The binder covered a surface made mostly of β-strands on the DUF3168 domain-containing protein from Eubacteriales. Acidic side chains lay there among nonpolar and aromatic ones, beside backbone groups available for hydrogen bonding. The binder was a nanobody. All structures and effects on binding described here were computed, and none was tested by experiment.

Target sequence: MIRWKEIDDALGAVVSAALGAADLTAGRIRDDVKAPLVRRSYRIDVGQTDGMGTDDYAETGCDIEIYFYPADGTRPRDELNAAADAIRTALREGVTVQDVVLIPEDDITCDADGETLTVMLRLTWIETAEETGEFMEEMVYG

Starting nanobody, numbered sequentially along the chain: DVQLQASGGGSVQAGGSLRLSCVASQNIESFLYMGWYRQVPGSQRERVALIHKDKTSSAGSVEGRFTISRDNAKNSIYLQMNNLKPEDSAVYYCRAVLRRSYWGQGTQVTVSS

Folding the sequences together gives this model.
């Protein structure tokens, strides 16, 4: 069974690496801040998991939102577009967690609003009873 | 690149039946799984039925009425929809998962009272 924290950690590693490779090295920040004190930075919100299936297997999914905040004093449009390209490219063929590839359900949505980039996707995967040791269809974490 | 062609939708009276088809441009045995989904305008897409290896499942709202199946020789999956209700009206999409998701263009199902 894949847990929220493992998804959160894997996404952080992938996004950090993608931004670094694009010369957009950024610090990861927590959800609690009203506005980021440090720029360049990003935040990841991992939604609760849900599933549909039988005793033998389920399709599980979760919604992901990634917020990127560009460096002060730069031309934000170019930086936001570059970050969107880097993050989308890094995530488009999935994220590996515990030998399972979590696959985007649809195209990854990127929306640049002023000085903030929002990246939205839903990851989906199959979980089997053999992999989890128990059926986790209705487990919810907030 | 994978392409999926969905068909078989139409208008039917409540209590009627329809069979949807989804033809893939490649061998469907290579996919991790496939499924049928539906969407009413303004709502999120809903999972309806899945097929993974030799096992199938369906959503509780359609349990006992809808059956997913596949024909590897025709590179196709099907959705047999029986005892249709007005609330089943939606655009039905097929999906195949390999290294990414592939979606069909959708086929409209309209069920009249």
């Amino acid at each position: 069974m894949i847990r929220w924290k493992e998804i959160d950690d894997a996404l952080g590693a992938v996004v950090s690496a993608a931004l670094g490779a694009a010369d957009l090295t950024a610090g990861r920040i927590r959800d609690d801040v009203k506005a980021p004190l440090v720029r360049r930075s990003y935040r990841i919100d991992v939604g609760q998991t849900d599933g549909m299936g039988t005793d033998d297997y389920a399709e599980t999914g979760c919604d992901i939102e990634i917020y990127f905040y560009p460096a002060d004093g730069t031309r934000p449009r170019d930086e936001l577009n570059a970050a969107a390209d880097a993050i989308r490219t890094a995530l488009r063929e999935g994220v590996t967690v515990q030998d399972v590839v979590l696959i985007p359900e649809d195209d990854i949505t990127c929306d640049a609003d002023g000085e903030t980039l929002t990246v939205m996707l839903r990851l989906t995967w199959i979980e089997t009873a053999e992999e989890t040791g128990e059926f986790m269809e209705e487990m919810v974490y907030g | 690149d994978v392409q999926l062609q969905a068909s078989g939708g139409g208008s039917v009276q409540a209590g009627g039946s329809l069979r949807l088809s989804c033809v893939a441009s490649q061998n469907i045995e290579s996919f991790l799984y496939m499924g049928w989904y539906r969407q009413v305008p303004g709502s999120q897409r809903e999972r309806v039925a899945l097929i993974h290896k030799d096992k199938t499942s369906s959503a509780g709202s359609v349990e006992g009425r809808f059956t997913i199946s596949r024909d590897n020789a025709k590179n196709s999956i099907y959705l047999q929809m029986n005892n249709l209700k007005p609330e089943d009206s939606a655009v039905y999409y097929c999906r195949a998962v390999l290294r990414r998701s592939y979606w069909g263009q959708g086929t409209q199902v309209t069920v009249s009272s």

In the starting model, binder residues Y33, Y37, R47 and R95 converged on target E59. CDR2 lay against target Y57, while CDR3 and nearby framework residues met the target segment from I103 to D106. Each variant was compared with the parent sequence, the best design at that point.

## Variant 1: A59L, R95I

Combining A59L in CDR2 with R95I in CDR3 gave a variant that ranked far worse. Binder A59 had only grazed target M52, but R95 had formed a salt bridge with target E59 and a hydrogen bond to target T124. Isoleucine can make neither, a plausible cause, although the substitutions were not separated and the variant had no reliable pose.

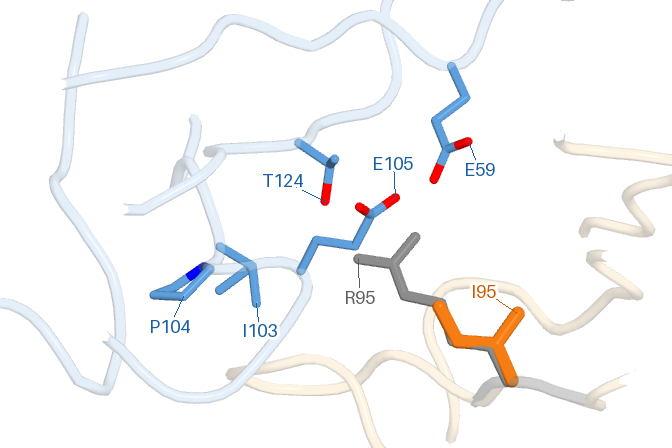
R95I overlaid on the parent pose, with the old side chain gray, the new one orange and target residues, including E59, E105 and T124, blue. Only one of the repeated predictions is pictured each time, with dashes for its possible hydrogen bonds; only those that persist from model to model count as bonds in the text.

## Variant 2: L50W, I51A, V97H

L50W and I51A in CDR2, together with V97H in CDR3, left the ranking about the same. Binder L50 had rested against target Y57 and E59, whereas neither W50 nor A51 kept a steady contact. Binder residue 97 moved from target I103 to V101. Because the nanobody adopted a different pose, the tie said little about tolerance within the original one. The parent sequence was retained.

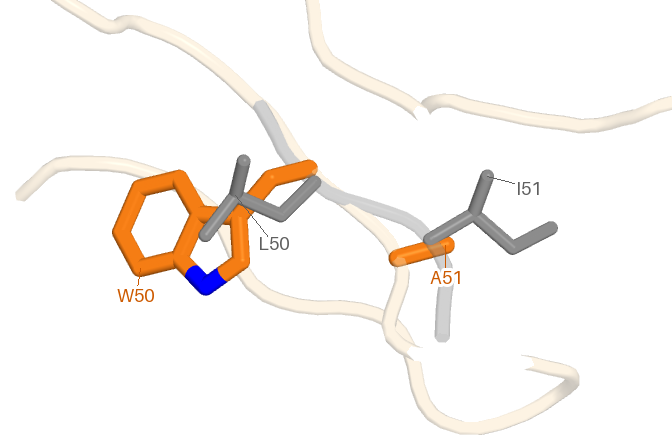
L50W and I51A, with the old binder overlaid on the new pose and no target residue close enough to draw.

## Variant 3: Y33H, S58D, S101R

The variant carrying Y33H, S58D and S101R, one in each CDR, was far inferior by the score. Binder Y33 had hydrogen-bonded to target E59, and S101 to the backbone of target P104 and E105, while S58 had no steady partner. Arginine may have been too bulky to replace a serine so near the backbone, but no dependable pose emerged to apportion the blame.

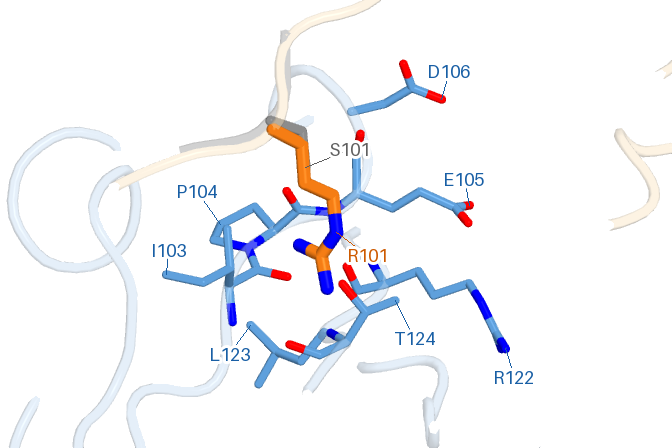
S101R overlaid on the parent pose near target P104, E105 and D106.

## Variant 4: Y33I

On its own, Y33I in CDR1 ranked far worse. The tyrosine had lain against target E59 and I126 while hydrogen-bonding to the glutamate. Isoleucine is hydrophobic but has neither ring nor hydroxyl, and the binder could no longer be placed with confidence. Nonpolar character alone was apparently insufficient here.

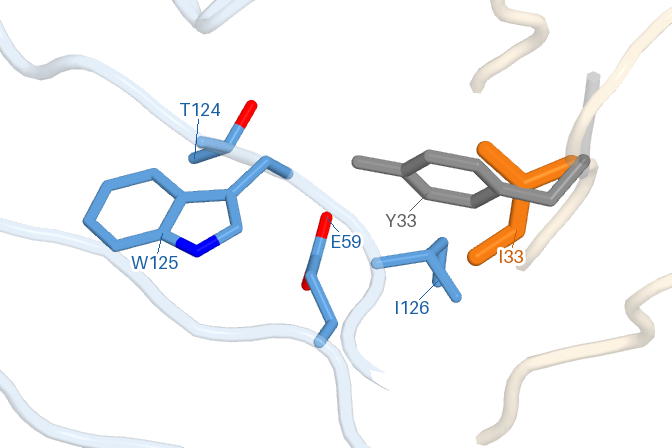
Y33I overlaid on the parent pose near target E59, T124 and I126.

## Variant 5: Y33G, K55R, S58V

Y33G, made with K55R and S58V in CDR2, ranked far worse. Arginine could in principle have preserved the salt bridge from binder K55 to target D56, whereas glycine removed everything the tyrosine side chain had supplied. The pose was uncertain, but variant 4 made Y33G the leading suspect.

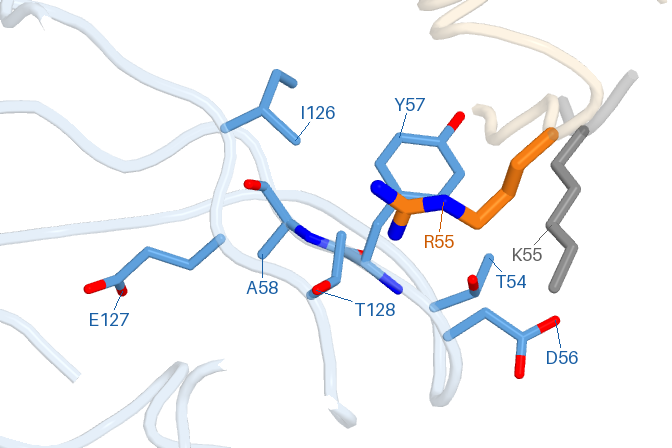
K55R overlaid on the parent pose near target D56 and Y57.

## Variant 6: Y33R, R100V

Pairing Y33R with R100V in CDR3 proved inferior by the score. Valine removed a positive charge near target R92, and arginine at binder position 33 offered a countercharge to target E59. Despite this electrostatic appeal, no convincing pose resulted. Losing the tyrosine may have outweighed any benefit.

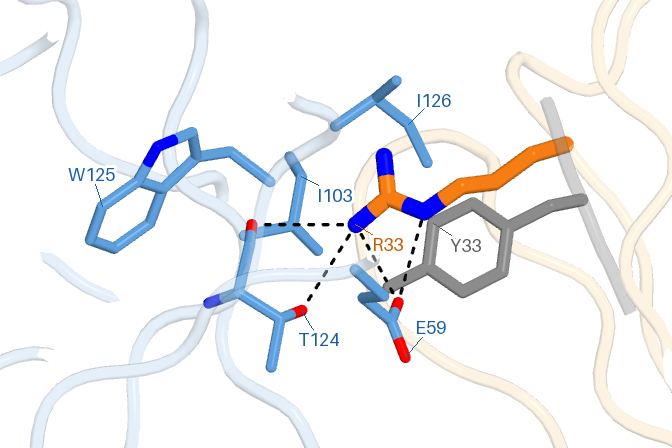
Y33R with target E59, T124 and I126.

## Variant 7: R95H, R99V

With R95H and R99V in CDR3, the design ranked far worse. Binder R99 had only brushed target E93 and I103, whereas R95 had paired with target E59. Histidine is shorter than arginine and mostly uncharged, so loss of that salt bridge was the likelier explanation, though the model gave no trustworthy pose.

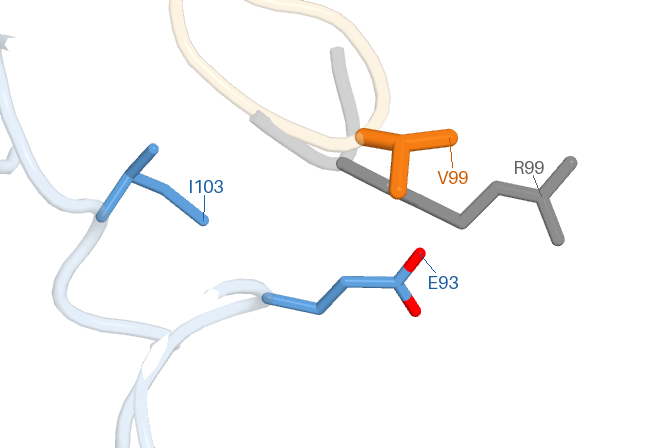
R99V overlaid on the parent pose near target E93 and I103.

## Variant 8: H52Y, T56P

The CDR2 substitutions H52Y and T56P ranked far better. Binder H52 had leaned on target Y57 alone, but the larger tyrosine also reached target I126 and T128, spanning two strands. Proline made only glancing contact with target T54 and Y57, and binder W103 lost its hydrogen bond to target D106. Broader packing, a loop stiffened by proline, or both could have explained the gain. This variant became the parent sequence.

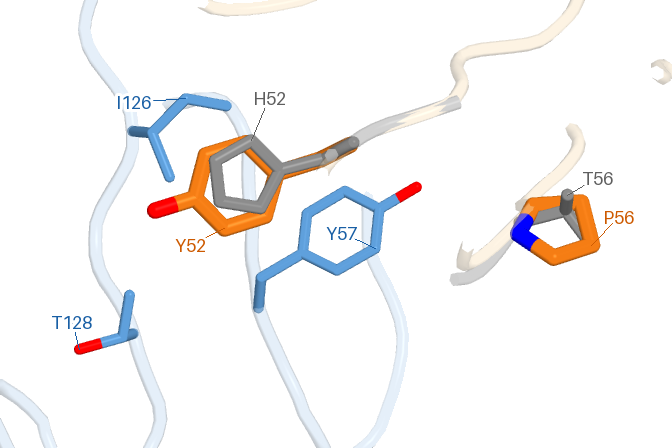
H52Y and T56P with target Y57, I126 and T128.

## Variant 9: R99K

R99K in CDR3 was superior by the score and was carried forward. Lysine kept the positive charge and, like arginine, scarcely reached target E93 and I103. Elsewhere, binder S57 lost its backbone hydrogen bond to target Y57. The contacts did not explain the improvement.

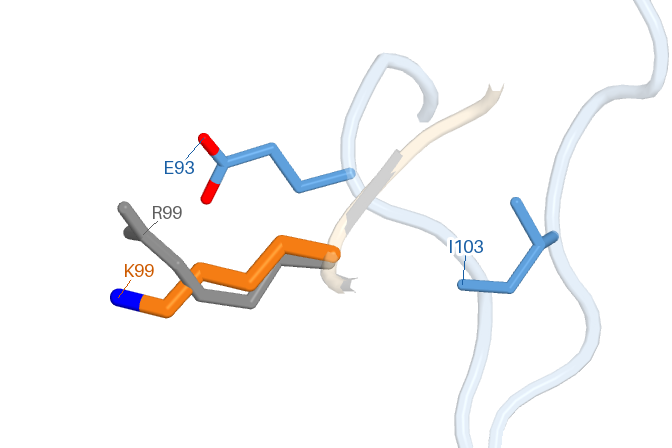
R99K with target E93 and I103.

## Variant 10: P56L

P56L in CDR2 ranked worse. Proline had skimmed target T54 and Y57, leucine skimmed only the latter, and binder R47 no longer rested on target G51. With so little direct contact, proline's advantage probably lay in restricting the backbone and shaping the loop.

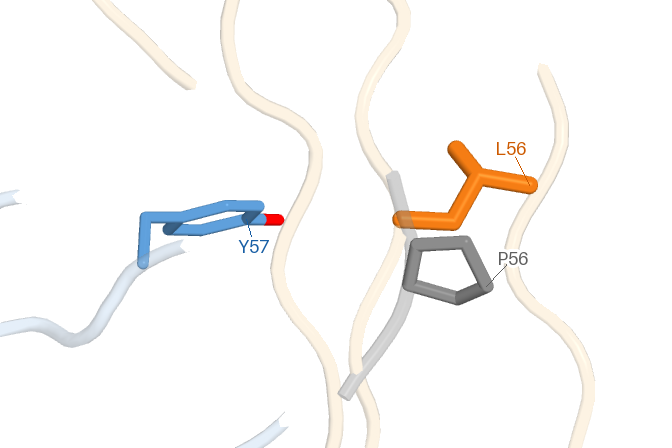
P56L with target Y57.

## Variant 11: S58Y, V97A, K99R

S58Y in CDR2, combined with V97A and the reversion K99R in CDR3, ranked better. Binder Y58, like the serine, only grazed target M52, and A97 largely withdrew from target I103. The restored R99 now lay against target E93 and V101 and hydrogen-bonded to the E93 backbone.

Elsewhere, binder Y33 gained a hydrogen bond to target T124, binder S57 recovered its backbone bond to target Y57, and binder R100 settled against target E93, although binder L50 stopped packing against target Y57. The smaller alanine may have let CDR3 reseat, but no substitution was isolated. All three entered the parent sequence.

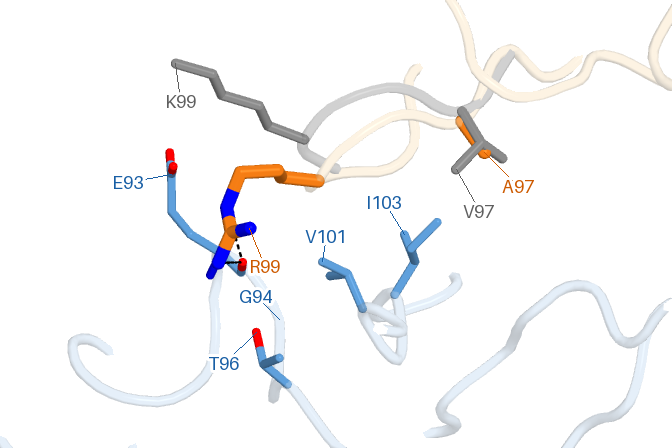
K99R and V97A with target E93, V101 and I103.

## Variant 12: R99T

The ranking was essentially unchanged by R99T, which was not adopted. Threonine hydrogen-bonded to target E93 but lacked arginine's packing against E93 and V101, and binder R100 also lost its packing against that glutamate. A small polar residue therefore seemed adequate at this CDR3 position.

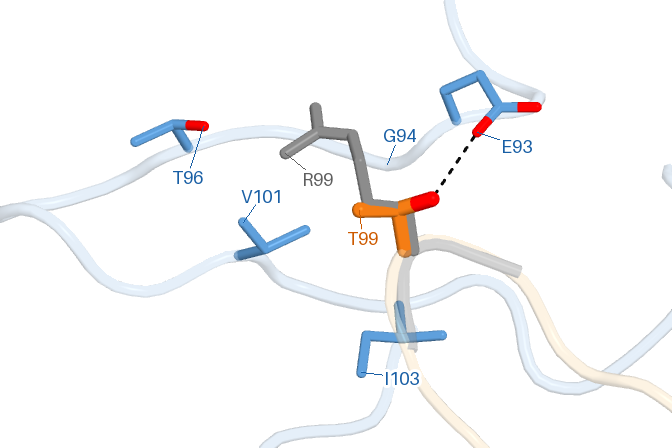
R99T with target E93, G94 and V101.

## Variant 13: Y52Q, S101R

Together, Y52Q and S101R were far inferior by the score. Glutamine removed the ring that had covered target Y57, I126 and T128, while arginine replaced the small hydroxyl side chain beside target P104 and E105. Either could have accounted for the absence of a reliable pose.

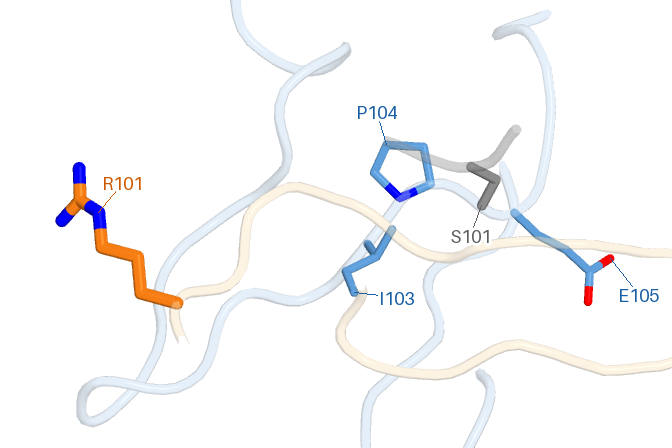
S101R overlaid on the parent pose near target I103, P104 and E105.

## Variant 14: L50P, Y58N, S101T

The combination of L50P, Y58N and S101T ranked far worse. Binder L50 had made a backbone hydrogen bond to target Y57, an arrangement that proline could distort. Threonine added a methyl group near the target E105 backbone, and binder Y58 had contributed little contact. With the pose unresolved, the individual effects remained unknown.

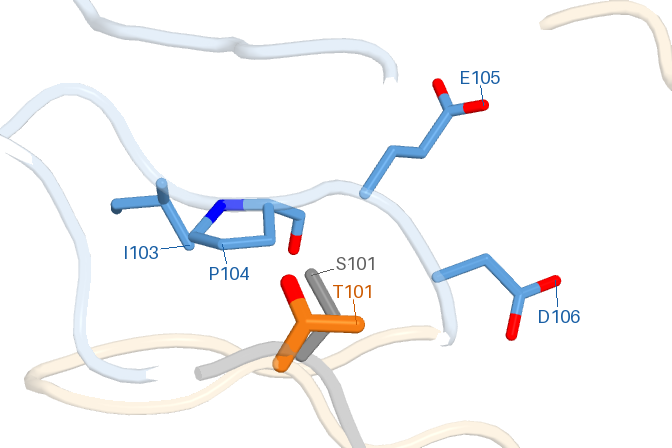
S101T overlaid on the parent pose near target P104, E105 and D106.

## Variant 15: S57R, R99S

S57R in CDR2 with R99S in CDR3 was far inferior by the score. Yet binder R57 stayed against target G53 and Y57 and added a salt bridge to target D56, while binder S99 hydrogen-bonded to target E93 and G94. Since threonine had been tolerated at position 99, suspicion fell on S57R, which traded serine's hydrogen bonding with target Y57 for a bond to that residue's backbone. The contacts alone did not explain so large a drop.

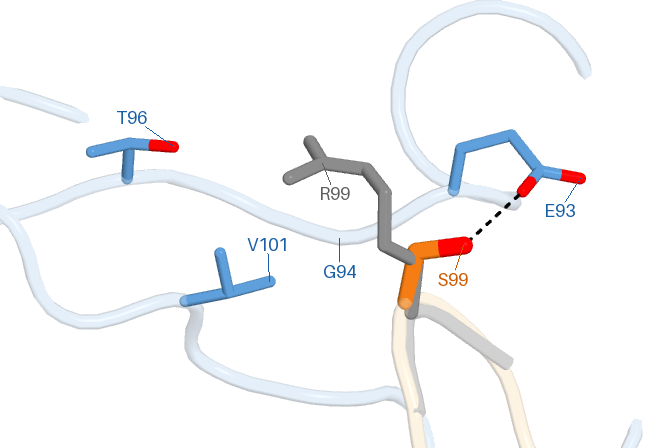
R99S with target E93, G94 and V101.

## Variant 16: Y52I

The single CDR2 substitution Y52I ranked far worse. Isoleucine still met target Y57 and I126 but fell short of T128, and binder K55 and S57 lost their hydrogen bonds to target Y57. The long, flat tyrosine apparently both covered this patch and positioned the rest of the loop.

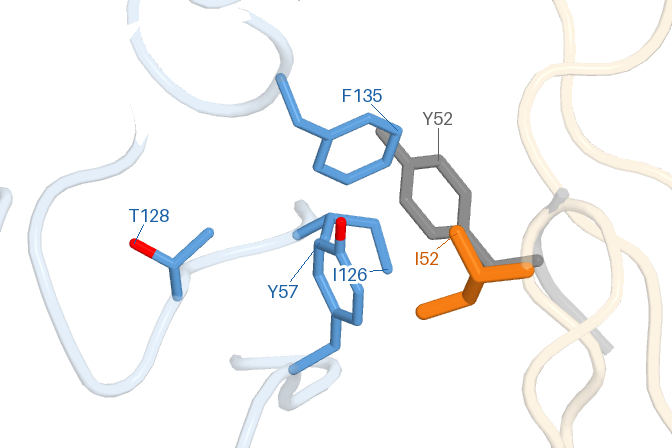
Y52I with target Y57, I126 and T128.

## Variant 17: L50N

By the score, L50N in CDR2 was far inferior. Leucine had nestled against target M52 and E59, and with asparagine the model found no dependable pose. The two side chains are broadly similar in size, which suggested that a polar amide was poorly suited to burial beside the methionine.

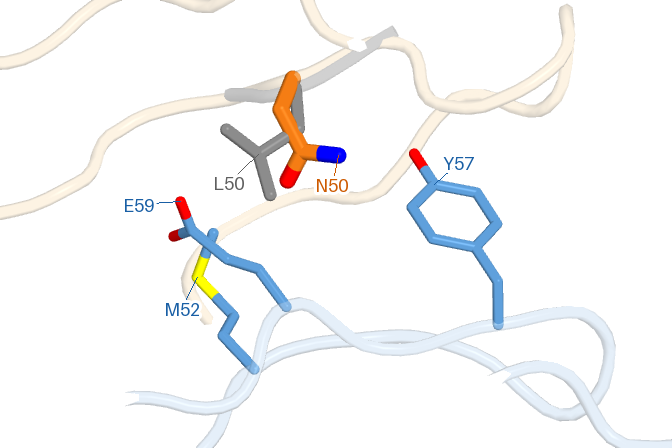
L50N overlaid on the parent pose near target M52, Y57 and E59.

## Variant 18: K55N

K55N in CDR2 ranked about level with the parent sequence and was not kept. Asparagine replaced the salt bridge to target D56 with a hydrogen bond, preserving both the packing and the backbone bond with target Y57. The positive charge thus appeared dispensable.

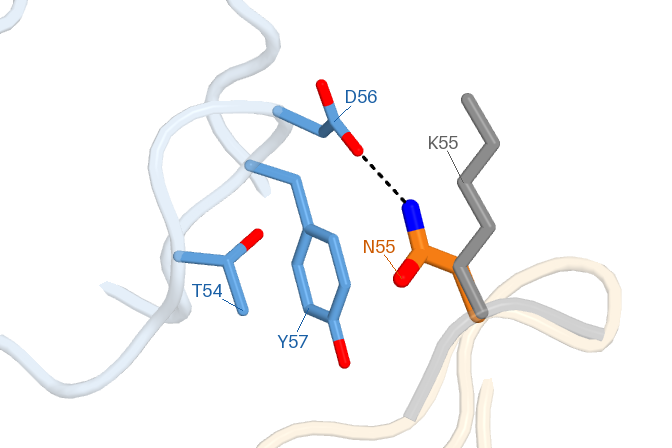
K55N with target T54, D56 and Y57.

## The resulting design

Variant 11 was the best overall. It ranked far better than the start and had a confidently predicted interface. Its net substitutions were H52Y, T56P, S58Y and V97A, position 99 having returned to arginine.

Final sequence: DVQLQASGGGSVQAGGSLRLSCVASQNIESFLYMGWYRQVPGSQRERVALIYKDKPSYAGSVEGRFTISRDNAKNSIYLQMNNLKPEDSAVYYCRAALRRSYWGQGTQVTVSS

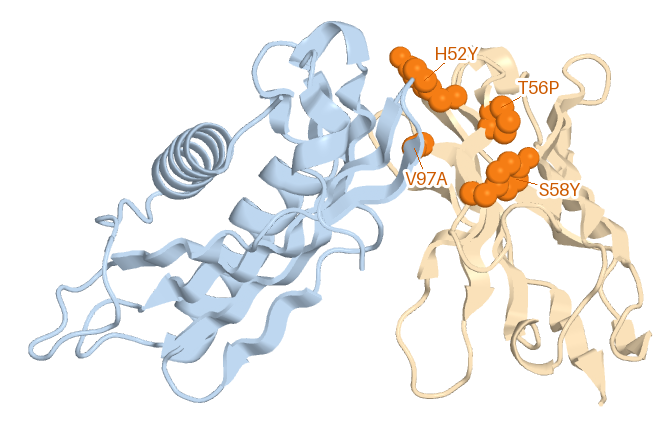
The whole final complex, with the target pale blue, the binder pale orange and side chains that differ from the start as orange spheres.

The predictions favored a binder that engaged three neighboring patches. Around target E59, they favored tyrosine at binder position 33 for packing and hydrogen bonding, nonpolar leucine at 50, and arginine at 95 as a countercharge. Around target Y57, I126 and T128, they favored tyrosine at binder position 52, supported by proline at 56 and probably serine at 57. Along the backbone of target P104 and E105, they favored a small serine at binder position 101. The evidence for positions 57, 95 and 101 came only from combined substitutions.

Binder positions 55 and 99 accepted neutral polar residues that still made hydrogen bonds. The predictions disfavored replacing the tyrosine at 33 or 52 and placing a polar amide at 50. Less certainly, they also disfavored removing the arginine at 95 or putting one in place of the serine at 57 or 101, even beside acidic target residues.